Tuning an antibody Fv against a phage repressor protein

The starting design is an antibody Fv modelled against the helices and connecting loops of a repressor protein from an unclassified Caudoviricetes phage. All structures and binding outcomes here are computed predictions, not measurements.

Target: MGFKERFTQLRKELGLTQEQLAEKLGMGYTRTAISAWEVGRNEPSNSDTVKIAEFFGVSTDYLLGKTDIRNIEDEFKTIYSKEIEGLTEEEIKEALEFYKVIKNRRKKEK

Starting design: VH: QVQLTESGPGLVAPSQSLSITCTVSGFPYPYPAVHWVRQPPGKGLEWLVVIWSPRYADYNSALKSRLSISKDNSKSQVFLKMNSLQTDDTAMYYCARDGDEAYWGQGTTLTVSS VL: DIELTQSPATLSVTPGDSVSLSCRASQSISSYLHWYQQKSHESPRLLIKYASTLESGIPSRFSGSGSGTDFTLSINSVETEDFGMYFCQQDKGNSYTFGGGTKLEIK

Structure prediction before any mutation:
């Protein structure tokens, strides 16, 4: 599942039309540009990909199809919220990097 | 099933700041965009803000200078802060979500009085 | 900003009557207009989305029509449970706006 399928799914989950999404993303976005991305006629720029990811609260890797995990940091912190209480920010960062390695390895084995 | 629950201080003095929380339960990560809407007693509904993600929100332009919103996805919570409260900020405050299915909380009452 | 004007402010009817409630937008909002019902001491309840689509679980006596600037909520054969406030709401663009409401009350 690549960018066009994931982008379309995220828009529909919020219940937005292409026109509404263009307006909510703000200046520089048009319904026509969004339509072209969804049918695969055009690809978004790197800066558009970052803004889209920030709007939907997902990673750019997810949008580009490099992972099935929408936001691995939020997933990690949700699952292990009690275990990371009392850890320093550096310790949490190290644990998160380890978590990312494990999640990528399990994806490959499937 | 999805449920939204508001919590707040109930009574606040004029000129102070409000902090109210919307807790979203029954919705897995990532959870939907959340709105704040208020209703003064006996009056209509006024939209305040929507937060789409931790870094993306849109505000009612008339109130933007007094509002800030944030969300913590790991706690499934959305936080609204409003500064410089006045008596006419007295209202029921709702959190709500639009989308394929609409969800509204039961609301939390804020009274601004000395 | 887009303003929504609802009329009439109050509508007094007898159960069994059919009624229409009006919502007018200050500029075109295409079909991005939604209708809510609110009974005393309750949260708003979505009735109609995108001008004419009935929300799941809403009785078929409710219907919506219109596009652009003029929108109508119709209730065929009002029931006693239908009395309360009705609000229109738009979500075109970056902001949301509610109308001032129409009170549907028993005659």
């Amino acid at each position: 599942m690549g960018f066009k399928e994931r982008f379309t799914q995220l828009r529909k989950e919020l219940g937005l039309t292409q026109e509404q999404l263009a307006e909510k993303l703000g200046m520089g976005y048009t319904r026509t540009a969004i339509s072209a991305w969804e049918v695969g006629r055009n690809e978004p720029s790197n800066s558009d990909t970052v803004k889209i990811a920030e709007f939907f609260g997902v990673s750019t890797d997810y949008l580009l199809g490099k992972t099935d995990i929408r936001n691995i940091e939020d997933e990690f912190k949700t699952i292990y919220s009690k275990e990371i209480e009392g850890l320093t920010e550096e310790e949490i960062k190290e644990a998160l990097e380890f978590y990312k390695v494990i999640k990528n390895r399990r994806k490959k084995e499937k | 099933q999805v449920q939204l629950t508001e919590s707040g201080p109930g009574l606040v003095a004029p000129s102070q700041s409000l902090s109210i929380t919307c807790t979203v339960s029954g919705f897995p990560y990532p959870y939907p965009a959340v709105h704040w809407v208020r209703q003064p007693p006996g009056k209509g509904l006024e939209w305040l803000v929507v937060i789409w993600s931790p870094r993306y929100a849109d505000y009612n332009s008339a109130l933007k200078s007094r509002l800030s919103i944030s969300k913590d996805n790991s706690k499934s919570q959305v936080f609204l802060k409003m500064n410089s409260l006045q008596t006419d900020d007295t209202a029921m405050y709702y959190c709500a979500r639009d989308g394929d299915e609409a969800y509204w909380g039961q609301g939390t009452t804020l009274t601004v009085s000395s | 900003d887009i303003e929504l004007t609802q009329s009439p402010a109050t509508l007094s009817v007898t159960p069994g009557d059919s009624v229409s409630l009006s919502c007018r937008a200050s500029q075109s909002i295409s079909s991005y207009l939604h209708w809510y019902q609110q009974k005393s001491h309750e949260s708003p309840r979505l009735l109609i989305k995108y001008a004419s689509t009935l929300e799941s679980g809403i009785p078929s006596r409710f219907s919506g029509s219109g596009s652009g600037t003029d929108f109508t909520l119709s209730i065929n054969s009002v029931e006693t449970e239908d009395f309360g406030m009705y609000f229109c709401q738009q979500d075109k663009g970056n902001s949301y706006t509610f109308g001032g409401g129409t009170k549907l009350e028993i005659k």

Residues are numbered sequentially along each chain, not by an antibody scheme. Heavy W52 in CDR-H2 rests on a largely nonpolar patch formed by target L14, L16, K24 and F55. Beside it, heavy S53 and Y56 hydrogen bond to the target backbone at E54 and K24, respectively. Heavy Y29, P30, N73 and S74 cover the region around target R70, D74 and K77. The light chain meets a more polar surface: its Y32 hydrogen bonds to target E19, its Y50 and D91 hydrogen bond to target Q20, and its K92 forms a salt bridge with target E23. Each step is compared with the best design so far, called the reference.

Step 1 makes heavy P30T, and the variant is predicted to be a far weaker binder than the reference. The proline, in CDR-H1, lies against target R70, whereas the threonine variant has no reliable placement on the target. Proline restricts its own backbone, so replacing it may loosen the loop.

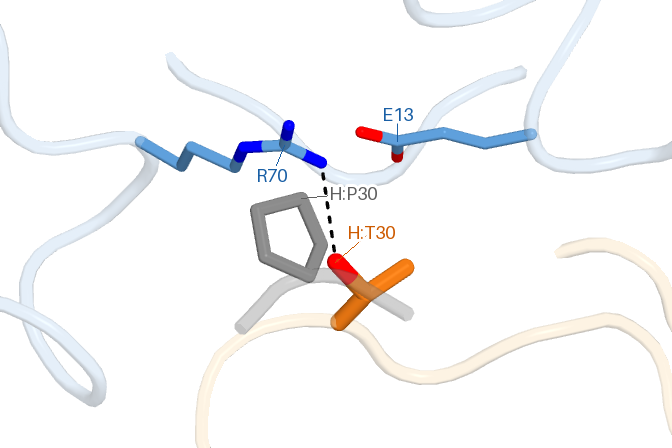
Heavy P30T is shown near target E13 and R70, with the old side chain in gray, the new one in orange and target residues in blue. Throughout, dashed lines are the polar contacts of just the one model drawn; the text follows the consensus of the predictions, so the two can differ.

Step 2 makes light Y32H, which according to the structural model decreases binding. This CDR-L1 tyrosine lies across target E19 and Q20 and hydrogen bonds to the glutamate. Histidine is shorter and may not span the same gap, although the variant's position is too uncertain to show this.

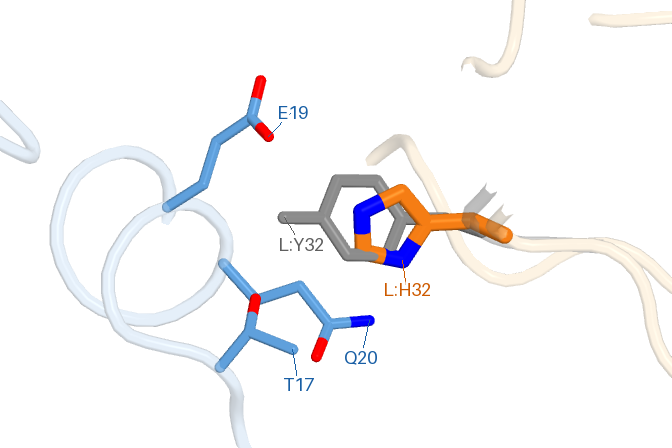
Light Y32H is shown with target T17, E19 and Q20.

Step 3, heavy R55K, gives a stronger predicted hit and becomes the reference. Arginine and lysine both merely graze target E54, so the local contact does not explain the gain. Elsewhere, heavy Y31 takes over from heavy P30 against target R70, heavy S53 adds a hydrogen bond to the backbone of target F55, and heavy D58 forms a salt bridge with target K24. Heavy Y29 and N73 give up their packing against target D74. A conservative change at the rim appears to let the heavy chain settle differently.

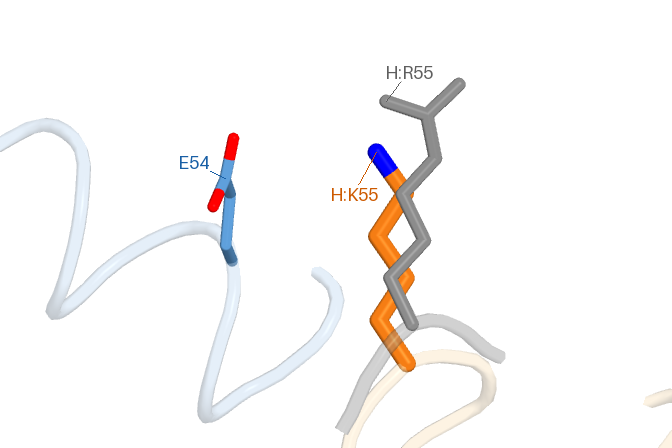
Heavy R55K is shown beside target E54.

Step 4 makes heavy P30T on this new background, and predicted affinity falls. The proline now has no persistent target contact, yet the model still cannot place the threonine variant with confidence. This supports a role in shaping CDR-H1.

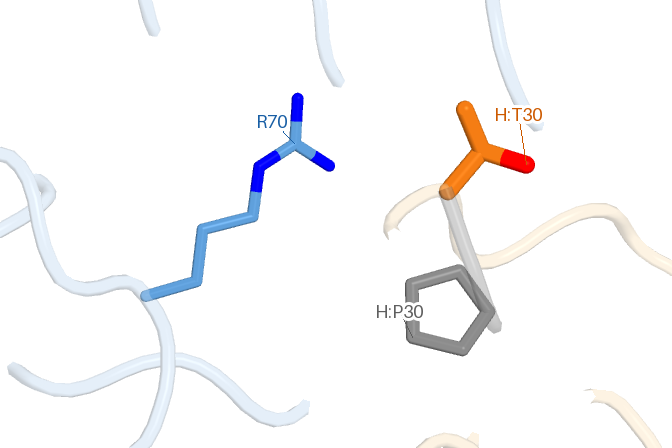
Heavy P30T is shown with target R70.

Step 5 combines heavy Y29K and S53I, and the variant is a far weaker predicted binder. In the reference, heavy Y29 leans on target E13, while heavy S53 hydrogen bonds to the backbone of target E54 and F55. The variant has no well-defined binding mode. Isoleucine adds bulk and removes the hydroxyl, a plausible cost so near the target backbone, but its effect cannot be separated from that of the lysine.

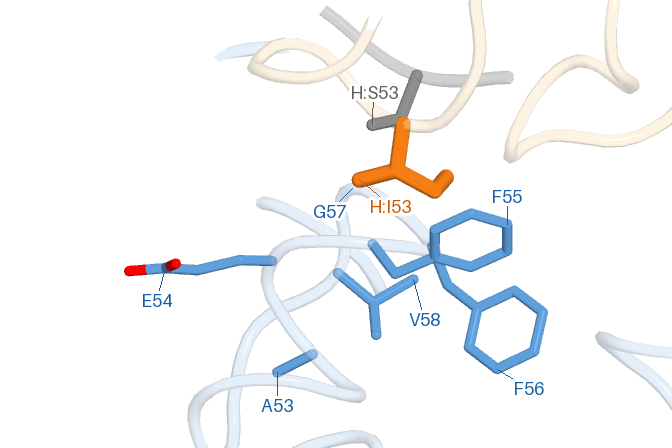
Heavy S53I is overlaid on the reference pose beside target A53 through V58.

Step 6 makes heavy P54G with light Y50H and K92R, which in the model leaves binding about the same, so the reference stands. The glycine backbone hydrogen bonds to that of target F55, but heavy S53 loses its bonds to the target backbone and heavy Y56 leaves target E54. Light H50 does not keep the tyrosine's contact with target T17. Light R92, like the lysine, pairs with target E19 and E23. Gains and losses may cancel, and either positive side chain seems to suit the glutamates.

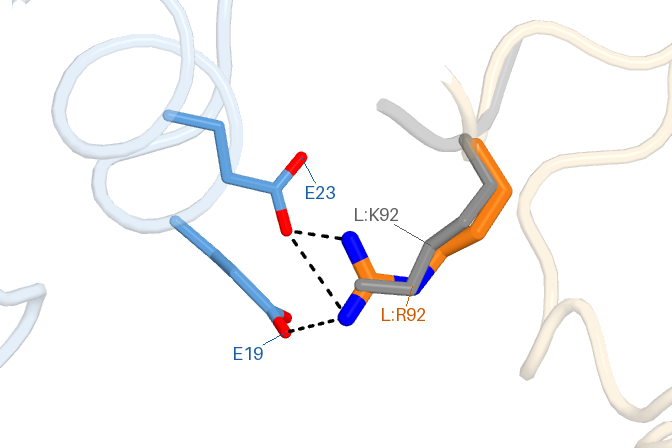
Light K92R is shown with target E19 and E23.

Step 7 makes heavy Y29F alone, and predicted affinity falls sharply. Only a hydroxyl is removed, yet the complex no longer takes a reliable shape. The tyrosine's packing against target E13 does not explain this, since phenylalanine offers the same ring.

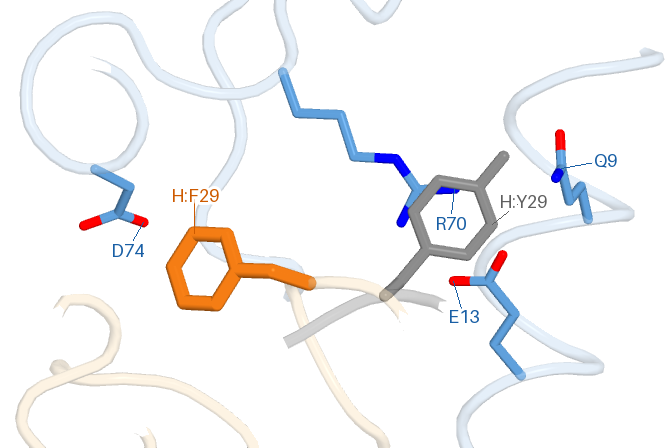
Heavy Y29F is overlaid on the reference pose with target Q9, E13, R70 and D74.

Step 8 alters CDR-H2 with heavy P54A, K55R and Y56N, and the variant is expected to be a far weaker binder. Of the original residues, only the tyrosine makes substantial contact, lying against target E54 and F55. The variant's placement is unresolved. Losing that ring, freeing the proline backbone and reversing step 3 could each contribute.

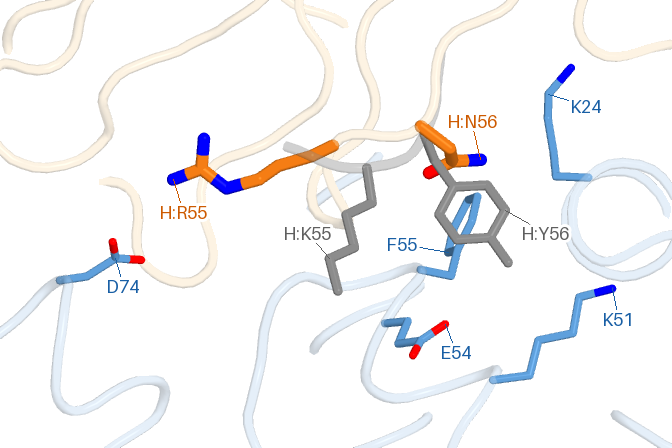
Heavy Y56N and K55R are overlaid on the reference pose with target K24, K51, E54, F55 and D74.

Step 9 pairs heavy Y29N with S53T, which according to the model greatly decreases binding. No dependable pose emerges. Asparagine removes the ring that meets target E13, while threonine keeps a hydroxyl but adds a methyl group near the backbone of target E54 and F55. As in step 5, either position could be responsible.

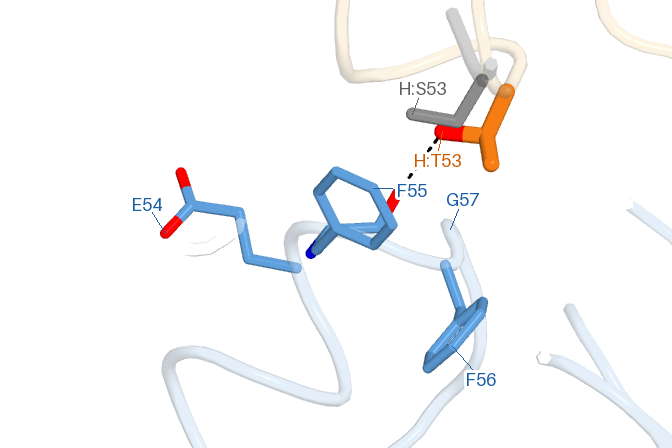
Heavy S53T is shown with target E54, F55, F56 and G57.

Step 10, heavy Y29W and Y56F with light D91E, gives a weaker predicted hit. Both heavy positions stay aromatic, and the light position stays acidic. Light D91, however, holds target Q20 through both its backbone and its side chain, a geometry that an extra methylene may upset. The variant's contacts are uncertain, and no single mutation can be blamed.

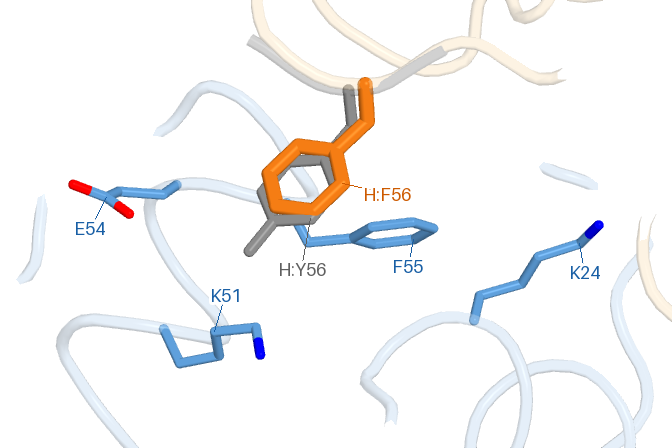
Heavy Y56F is shown with target K24, K51, E54 and F55.

Step 11 makes heavy Y29F and R97M with light Y32R, and predicted affinity rises, so all three enter the reference. Heavy F29 keeps the contact with target E13. Heavy M97, in CDR-H3, gives up the arginine's hydrogen bond to the backbone of that same residue. Light R32 stays against target Q20 but trades hydrogen bonds with target T17 and E19 for a salt bridge with target E23. Nearby, light K92 loses its bridge to target E19, and the backbones of light D91 and G93 release target Q20 and K24. With these losses, the contacts do not readily explain the gain. Heavy Y29F, so costly alone, evidently depends on its background.

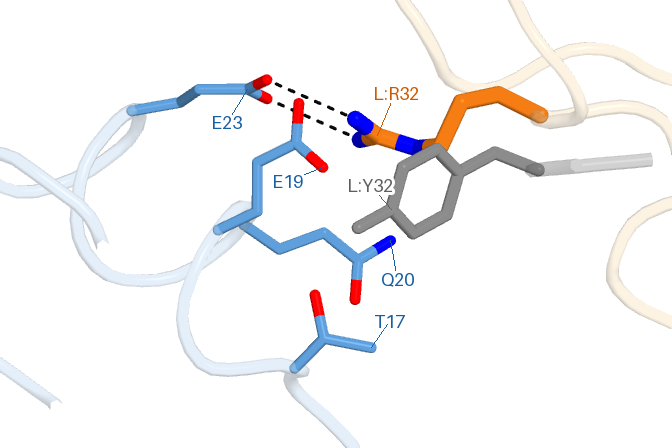
Light Y32R is shown with target T17, E19, Q20 and E23.

Step 12 makes heavy F29Y and light R32K, and the variant is a far weaker binder in the prediction. It cannot be placed reliably. Lysine keeps the charge but lacks the reach and flat guanidinium group of the arginine that meets target Q20 and E23. Alternatively, the restored tyrosine may fit this background poorly.

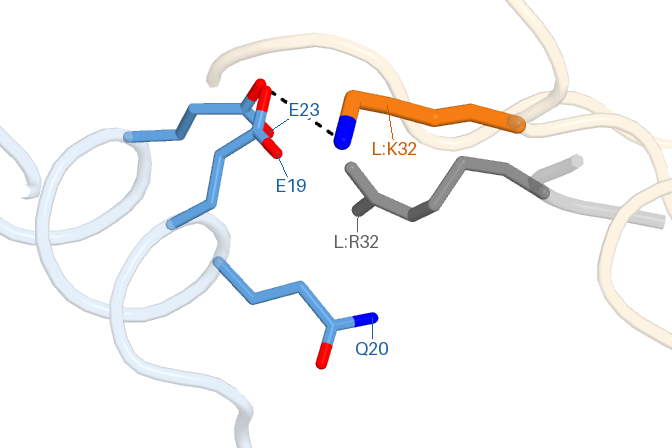
Light R32K is shown with target E19, Q20 and E23.

Step 13 makes heavy Y31E and Y56I with light D91E, which greatly decreases modelled binding. Heavy Y31 lies against target V58, R70 and D74 and hydrogen bonds to the aspartate, so a glutamate here would remove a ring and could bring like charges together. The other mutations alter the residues facing target E54, F55 and Q20. Without a settled pose, the cause remains open.

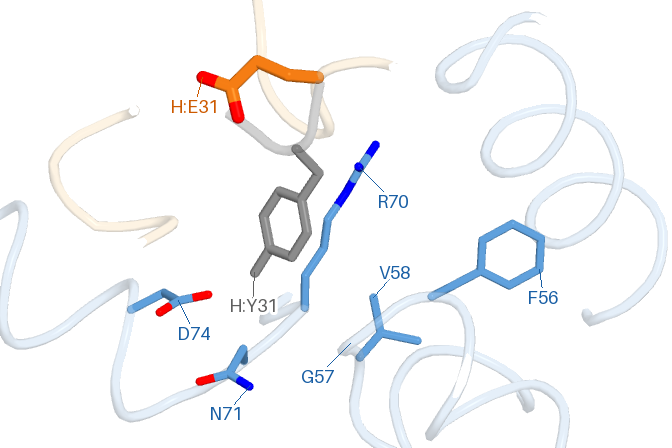
Heavy Y31E is overlaid on the reference pose amid target residues including V58, R70 and D74.

Step 14, light Y96L, gives a far weaker predicted hit. This CDR-L3 tyrosine only brushes target K24, and leucine makes no lasting contact. Farther away, heavy S53 loses its packing against target F56, and light Y50 loses a hydrogen bond to target Q20. The ring may support the loops of both chains, which would make it more important than its direct contact suggests.

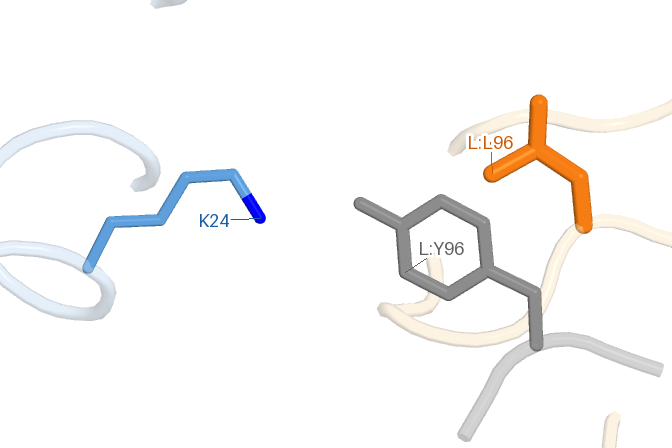
Light Y96L is shown beside target K24.

Step 15 makes heavy A33S, S53R and D98L, and predicted affinity falls steeply. Heavy A33 and D98 make only glancing contact around target L14, whereas heavy S53 hydrogen bonds to the backbone of target F55 and rests against target F56. Arginine is plausibly too large for that site, but the variant has no clear pose and the other mutations may share the cost.

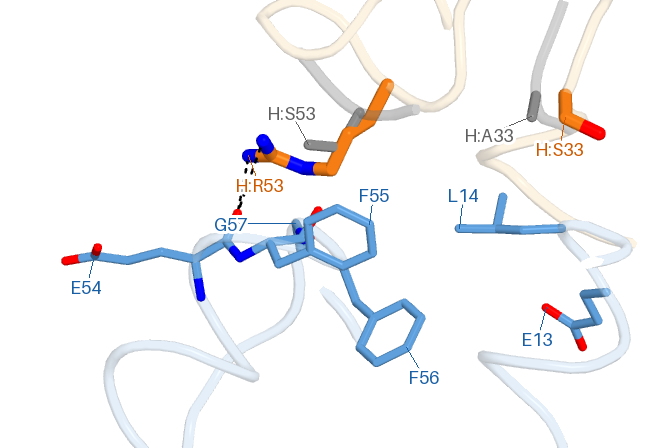
Heavy S53R and A33S are shown with target E13, L14 and E54 through G57.

Step 16 combines heavy D98S and light R32Y, and the variant is a far stronger predicted binder, becoming the reference. Where the aspartate only skims target E13 and L14, serine hydrogen bonds to the backbone of target L14. It also removes a negative charge near target E13, which may relieve repulsion. Light Y32 gives up the bridge to target E23 and recovers hydrogen bonds to target T17 and E19. Light D91 regains its backbone bond to target Q20 and light K92 its bridge to target E19, although light Y50 loses its bond to target Q20. Both mutations bring new contacts, and neither can take sole credit.

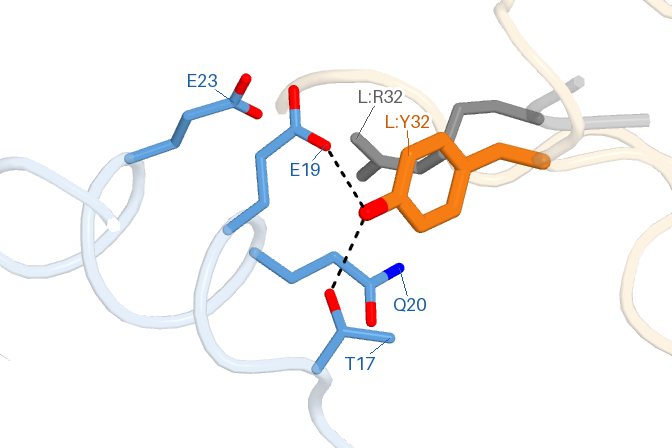
Light R32Y is shown with target T17, E19, Q20 and E23.

Step 17 makes heavy F29L with light Y32F and Y50K, which according to the model greatly decreases binding. Heavy L29 still meets target E13. Light F32 still covers target T17, E19 and Q20 but cannot make the tyrosine's hydrogen bonds, and light K50 scarcely reaches target T17. The missing hydroxyl at light 32 is a plausible cause, though it is not tested alone.

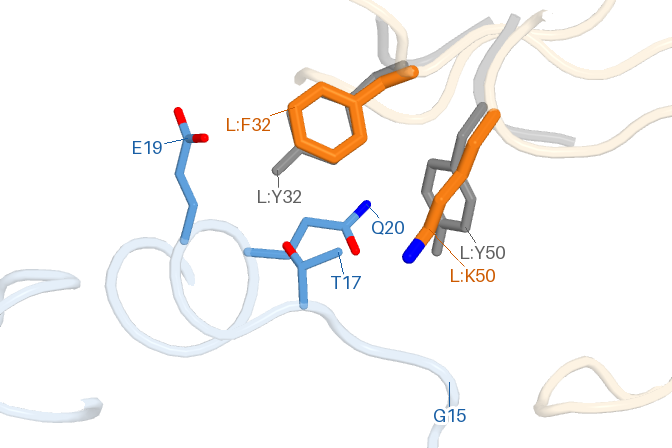
Light Y32F and Y50K are shown with target G15, T17, E19 and Q20.

The best design is therefore that of step 16, with heavy Y29F, R55K, R97M and D98S and the original light chain. Its interface is modelled with confidence, and it is predicted to bind far better than the starting design.

Final design: VH: QVQLTESGPGLVAPSQSLSITCTVSGFPFPYPAVHWVRQPPGKGLEWLVVIWSPKYADYNSALKSRLSISKDNSKSQVFLKMNSLQTDDTAMYYCAMSGDEAYWGQGTTLTVSS VL: DIELTQSPATLSVTPGDSVSLSCRASQSISSYLHWYQQKSHESPRLLIKYASTLESGIPSRFSGSGSGTDFTLSINSVETEDFGMYFCQQDKGNSYTFGGGTKLEIK

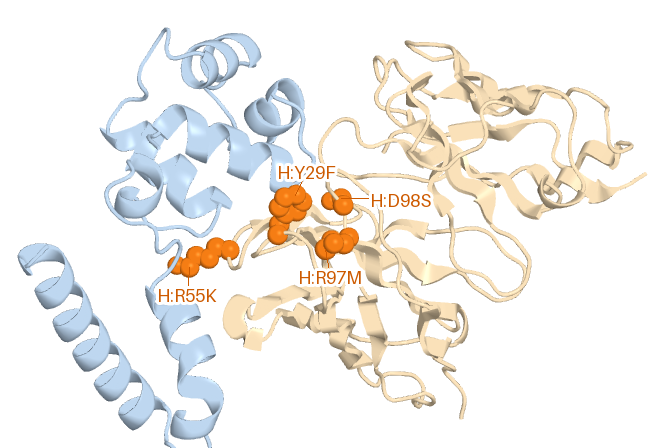
The final complex is shown with the target in pale blue, the binder in pale orange and side chains that differ from the start as orange spheres.

Against this target, the predictions favor aromatic packing bordered by well-placed polar groups. Heavy W52, never varied here, covers target L14, L16, K24 and F55, while heavy Y56 meets target E54 and F55, and heavy Y31 meets target R70 and D74. Small serines at heavy 53 and 98 reach the target backbone, and acidic heavy D58 pairs with target K24. The polar stretch from target T17 to E23 is best served by tyrosine at light 32, aspartate at light 91 and a positive side chain at light 92.

The predictions also favor lysine over arginine at heavy 55, and keeping heavy P30 and light Y96 despite their scant contact. They disfavor histidine at light 32 and, on the weaker evidence of combined mutations, larger residues at heavy 53 and the loss of rings at heavy 29, 31 and 56. Whether phenylalanine or tyrosine suits heavy 29 depends on the mutations that accompany it.